Fitting an antibody to a seahorse CARD protein

Arginines and acidic residues lie close to nonpolar side chains and exposed loop backbone at this site, so a binder must bury greasy surface without stranding polar groups. The target is a CARD domain-containing protein from Hippocampus comes, possibly just one domain of it, and the binder is an antibody Fv. All structures and binding outcomes here come from computation, and none has been measured.

Target sequence: LLDEELRRVSTDFAERVSAEVTNQLLSDLLGASLNEGERDAIIQGHVIQTHRARALIDTVRKKGPEASRIMIFHLERRDSTLHGHLGLPRIPTPQAAKIPQALKQETSLN

Starting Fv: VH: QVQLVQSGAEVKKPGSSVKVSCKASGGSFSGSAISWVRQAPGQGLEWMGWIIPFLRTTNYAQKFQGRVIITADESSNTAYMELNSLKSEDTAVYYCAKSSEEAFYSGSLRDLMIFGIWGQGTMVTVSS VL: DIVLTQTPLSLPVSLGDQASISCRSSQSLVDSDGNNWLHWYLQKPGQSPKLLIYKASNRFSGVPDRFSGSGSGTDFTLKISRVEAEDLGVYFCSQNIQLNRLTFGAGTKLELK

The prefixes H: and L: mark the antibody's heavy and light chains, numbered sequentially along each, and unprefixed residues belong to the target. At the start, CDR-H2 lies against R69, I70 and F73, CDR-H3 reaches H74 and R77, CDR-L1 meets Q24 and R78, and CDR-L3 follows the loop at L30 and G31. Each trial is compared with the baseline, the best design so far.

Trial 1 makes the swaps H:G31P/H:F54T, and predicted affinity falls steeply. In the baseline, H:F54 of CDR-H2 rests on F73, T93 and P94, while H:G31 of CDR-H1 only grazes P94 and Q95. Threonine offers much less nonpolar surface and proline restricts the backbone. Either could be responsible, and the variant has no reliable pose to examine.

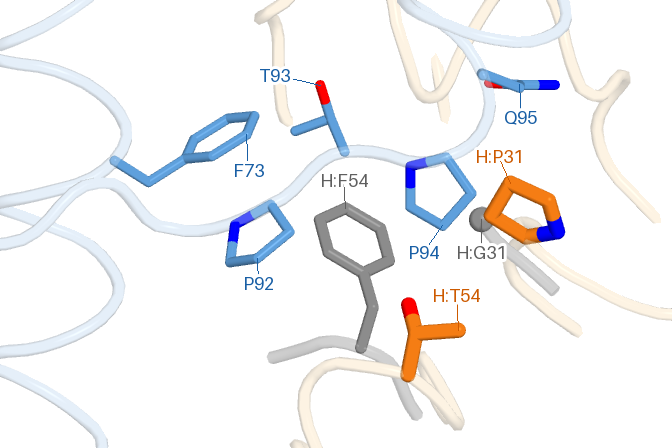
H:G31P/H:F54T on the baseline pose near F73, T93 and P94, with old side chains gray, new ones orange and target residues blue. Throughout, dashed lines are the polar contacts of just the one model drawn; the discussion ignores those that don't recur across predictions.

With H:G107F in trial 2, predicted affinity drops sharply. This CDR-H3 glycine hydrogen-bonds to R77 through its backbone. Phenylalanine could in principle keep that bond, but the model cannot place the variant with confidence, and the contacts leave the loss unexplained.

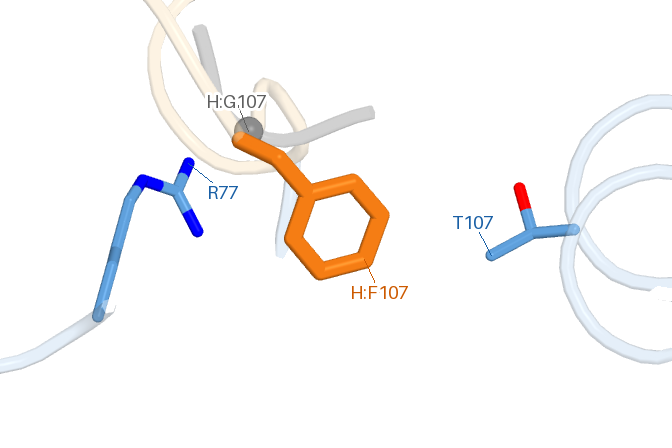
H:G107F on the baseline pose, beside R77 and T107.

Trial 3, H:N59F/H:L109G, brings a large fall in predicted affinity. H:N59 donates a hydrogen bond to the backbone of target G31, which phenylalanine's ring cannot do. H:L109 in CDR-H3 covers F73 and H74, and glycine has no side chain to take its place. With no dependable pose, the two likely costs cannot be separated.

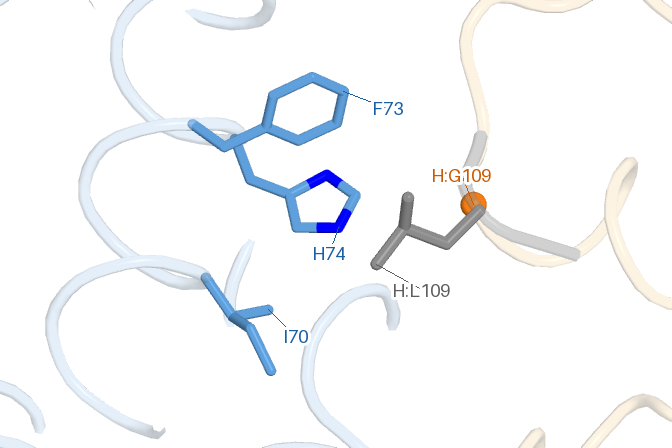
H:L109G on the baseline pose, facing I70, F73 and H74.

Predicted affinity also falls a long way for H:G107T/H:L109G in trial 4, and the pose is uncertain. The leucine over F73 and H74 is again removed, now with a branched residue at the position bonded to R77. The shared swap suggests that H:L109 matters, although it is never changed alone.

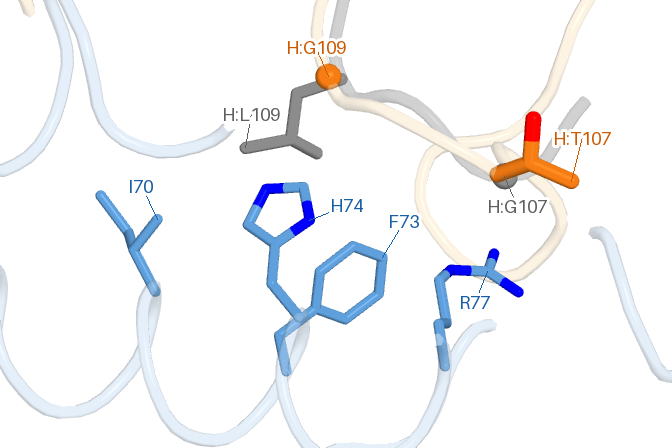
H:G107T/H:L109G on the baseline pose, with F73, H74 and R77.

Trial 5 combines H:F54V/H:G107N, and predicted affinity falls heavily, with no trustworthy pose. Valine is nonpolar but may be too short to span F73, T93 and P94 as the ring does. The asparagine added near R77 could equally contribute.

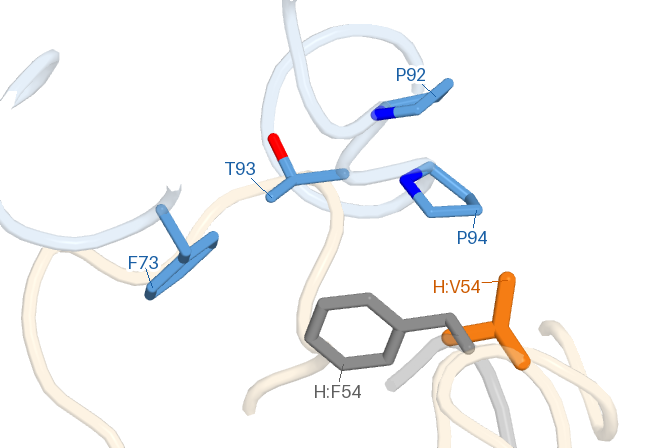
H:F54V on the baseline pose, near F73, T93 and P94.

In trial 6, H:L55I/L:S32Q sends predicted affinity far down. H:L55 sits against R69 and F73, and L:S32 of CDR-L1 against Q24. Isoleucine branches closer to the backbone than leucine, and glutamine needs more room than serine. A poor fit at either place is plausible, but no firm pose emerges. The starting design remains the baseline.

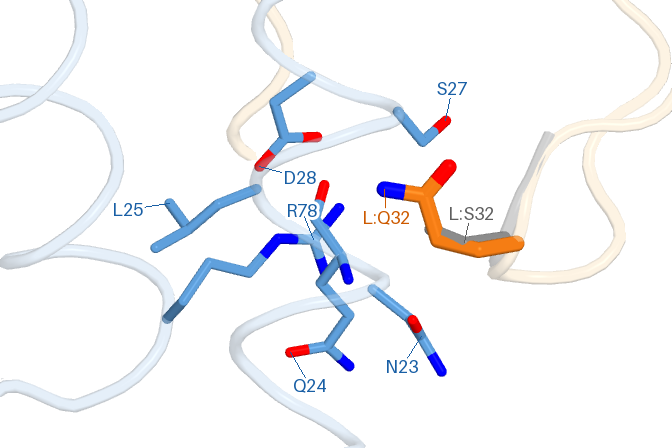
L:S32Q on the baseline pose, among Q24, S27 and D28.

Trial 7 introduces H:Y105N/L:Q98I, and predicted affinity rises. The CDR-H3 tyrosine only brushes L103, and its replacement makes no lasting target contact. In CDR-L3, isoleucine keeps the glutamine's contact with L30 and also reaches E36. A nonpolar neighbor probably suits L30, though neither swap is tested alone. Despite the loss of a backbone hydrogen bond between L:N100 and G31, both swaps enter the baseline.

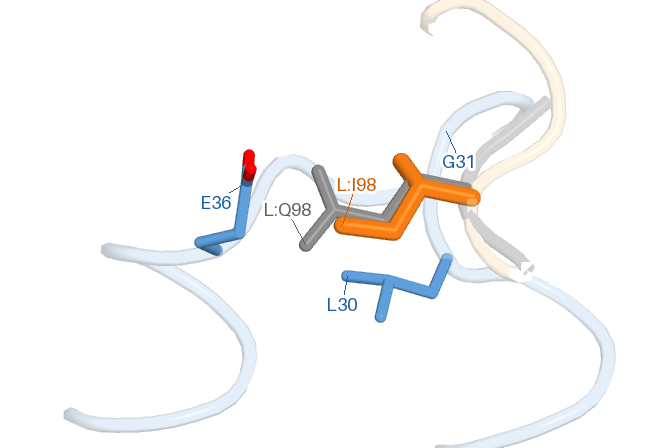
L:Q98I beside L30, G31 and E36.

H:T57N, in trial 8, leaves predicted affinity about level. Asparagine lies against I70 as threonine does, so this CDR-H2 position seems to accept either small polar residue. The pose shifts and the bond from L:N100 to G31 returns, but the swap is not kept.

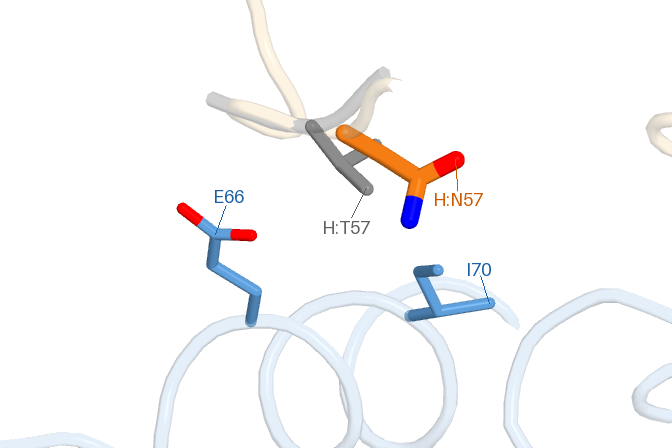
H:T57N next to E66 and I70.

For H:R56L/L:N100D in trial 9, predicted affinity rises. H:R56 lies against R69, bringing two positive charges together. Leucine keeps the packing without the repulsion, which is an attractive explanation. However, the aspartate at L:100, which touches G31 just as asparagine does, also makes the binder less positive and may share the credit. Both are carried forward.

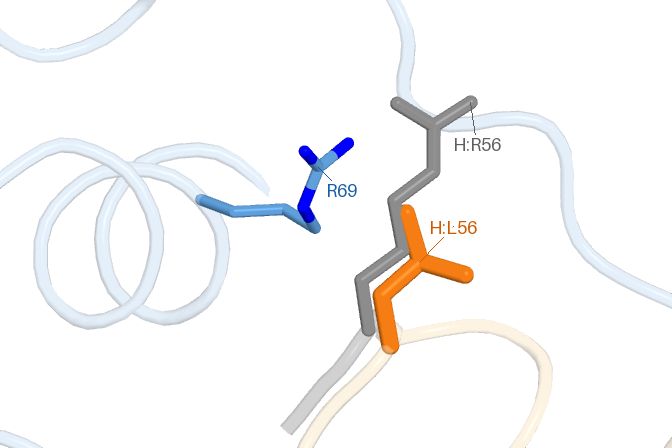
H:R56L against R69.

Trial 10 tries H:L55F/L:D100L, and predicted affinity plunges, leaving no credible pose. A rigid ring may not fit where leucine meets R69 and F73, while L:100 trades a small polar side chain for a greasy one beside G31. Both changes to H:L55 have accompanied large losses, but each comes with a second swap.

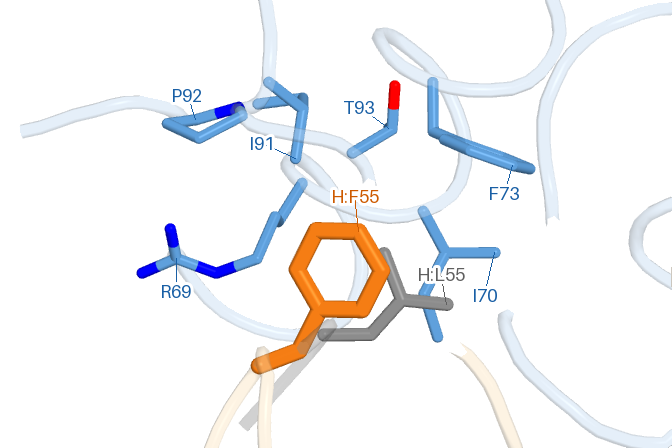
H:L55F on the baseline pose, near R69, I70 and F73.

Trial 11 returns to H:G107F, and predicted affinity rises. The backbone bond to R77 survives, and the ring adds packing against R77, R78, I99, L103 and T107. Arginine stems and aliphatic side chains make a good setting for an aromatic ring, which probably accounts for the gain. The same swap costs heavily in trial 2, so its value appears to depend on the four swaps adopted since, though the contacts do not show how. It joins the baseline.

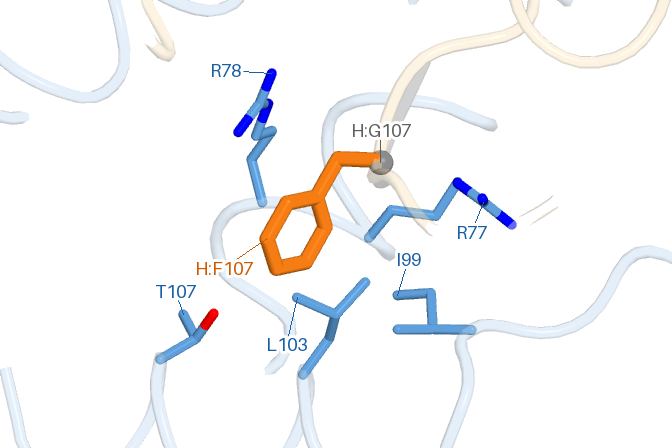
H:G107F among R77, R78, I99, L103 and T107.

Predicted affinity falls with H:L56G/L:L99F in trial 12. Glycine gives up the packing on R69 and merely skims E66. In CDR-L3, phenylalanine keeps the backbone bond to L30 and the contact with G31, and adds A32. However, the neighboring backbone bond from L:D100 to G31, present in this baseline, disappears. Either loss might outweigh the extra contact.

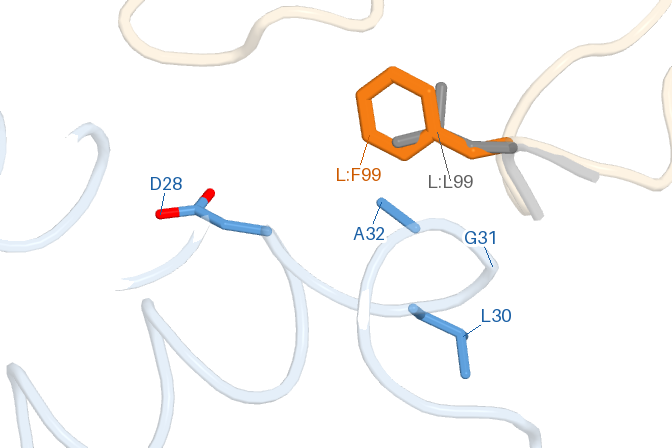
L:L99F alongside L30, G31 and A32.

Trial 13 makes the single swap H:S106D, and predicted affinity falls sharply. Aspartate retains serine's backbone bond to R77, packs against that arginine and forms a salt bridge with it. Elsewhere, H:F54 and H:F104 lose contact with A97, and H:F107 with R78. The new ion pair seems to come at the expense of the surrounding nonpolar fit.

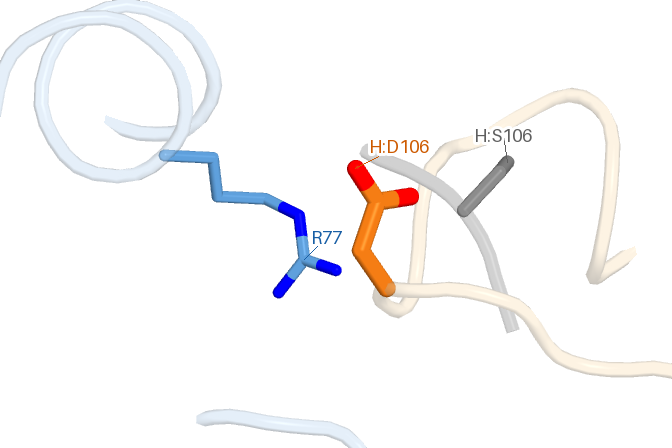
H:S106D beside R77, with the old binder laid onto the new pose.

With H:S108K/L:D31H in trial 14, predicted affinity is far lower and the pose is unresolved. Both original residues make only glancing contact, H:S108 with D28 and H74, and L:D31 with S27. A long lysine may crowd the interface, and the pair makes the binder more positive near R77 and R78, but the cause remains uncertain.

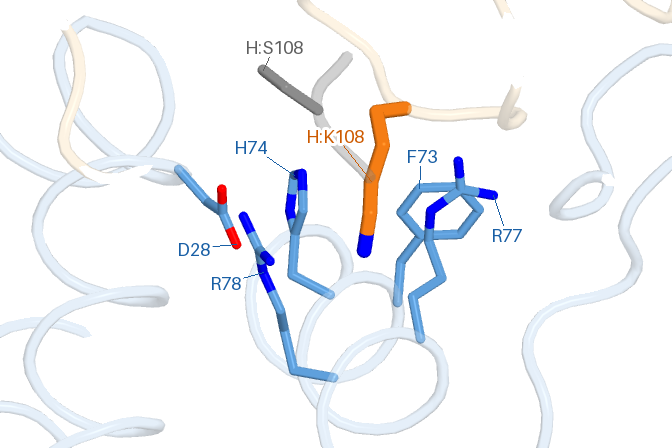
H:S108K on the baseline pose, near D28, H74, R77 and R78.

Trial 15 tests L:R101N, and predicted affinity holds roughly steady. This CDR-L3 arginine forms a salt bridge with E36 in the starting design but scarcely reaches it in the baseline, so there is probably little to lose. Asparagine makes no persistent contact, while L:L99 picks up A32. The baseline is unchanged.

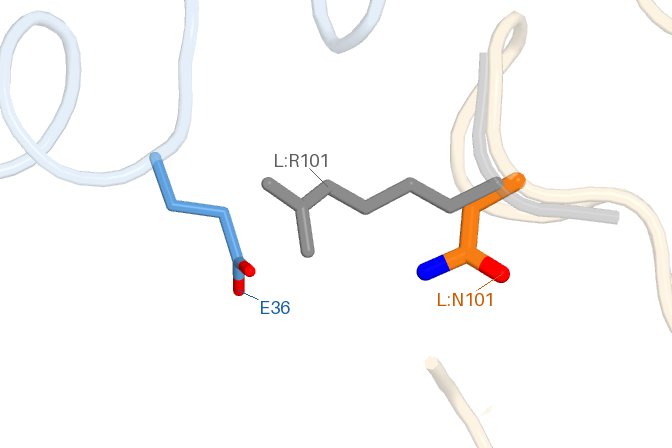
L:R101N near E36.

In trial 16, H:F107G/L:R101S lowers predicted affinity. Glycine keeps the backbone bond to R77 but surrenders all of the ring's packing, and H:T57 loses touch with I70. Serine at L:101 gives up only the faint contact with E36. Since trial 15 tolerates the loss of that arginine, the missing ring is the likelier cause.

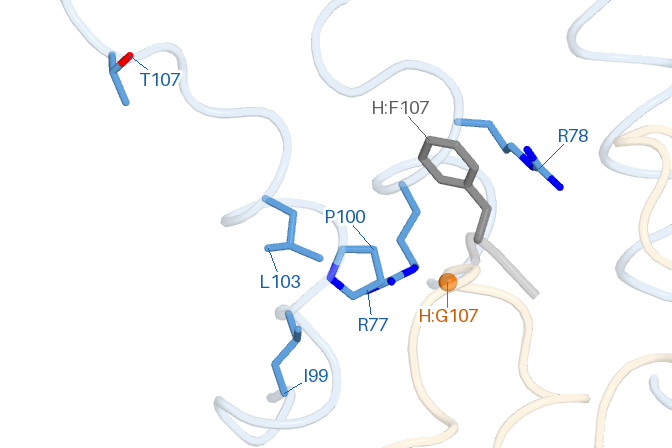
H:F107G facing R77, R78, I99, L103 and T107.

The best design is that of trial 11, carrying H:R56L/H:Y105N/H:G107F/L:Q98I/L:N100D. Its predicted affinity is far above that of the start, and its interface is modelled with confidence.

Final Fv: VH: QVQLVQSGAEVKKPGSSVKVSCKASGGSFSGSAISWVRQAPGQGLEWMGWIIPFLLTTNYAQKFQGRVIITADESSNTAYMELNSLKSEDTAVYYCAKSSEEAFNSFSLRDLMIFGIWGQGTMVTVSS VL: DIVLTQTPLSLPVSLGDQASISCRSSQSLVDSDGNNWLHWYLQKPGQSPKLLIYKASNRFSGVPDRFSGSGSGTDFTLKISRVEAEDLGVYFCSQNIILDRLTFGAGTKLELK

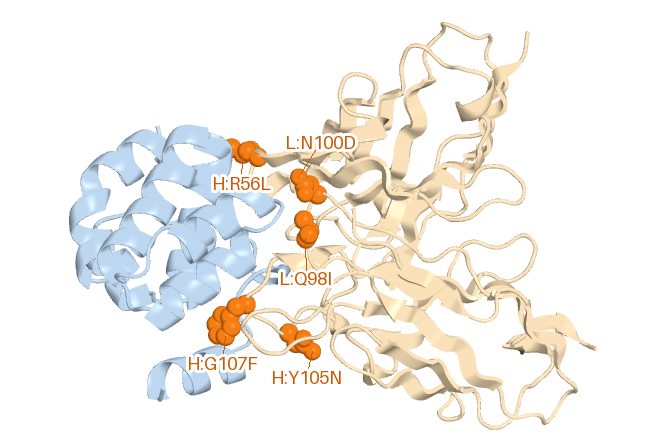
The final complex, with the target pale blue, the binder pale orange and side chains that differ from the start as orange spheres.

The predictions favor nonpolar packing around F73, supplied by phenylalanine at H:54 and leucines at H:55 and H:109, with an uncharged leucine at H:56 against R69. They favor an aromatic ring at H:107 between the arginines and I99, L103 and T107, though only once the other adopted swaps are present. On the light chain, isoleucine at L:98 covers L30, while leucine at L:99 and aspartate at L:100 pair backbone to backbone with L30 and G31. The best design also keeps hydrogen bonds from H:N59 to G31, H:S106 to R77 and H:R110 to S27, and a salt bridge from L:D33 to R78. H:57 and L:101 each tolerate asparagine.

The same predictions argue against aspartate at H:106, despite its salt bridge. Less certainly, because the evidence comes from paired swaps, they discourage shrinking H:54 or H:109, reshaping H:55, stripping H:56 to glycine, and placing positive charge beside the target's arginines.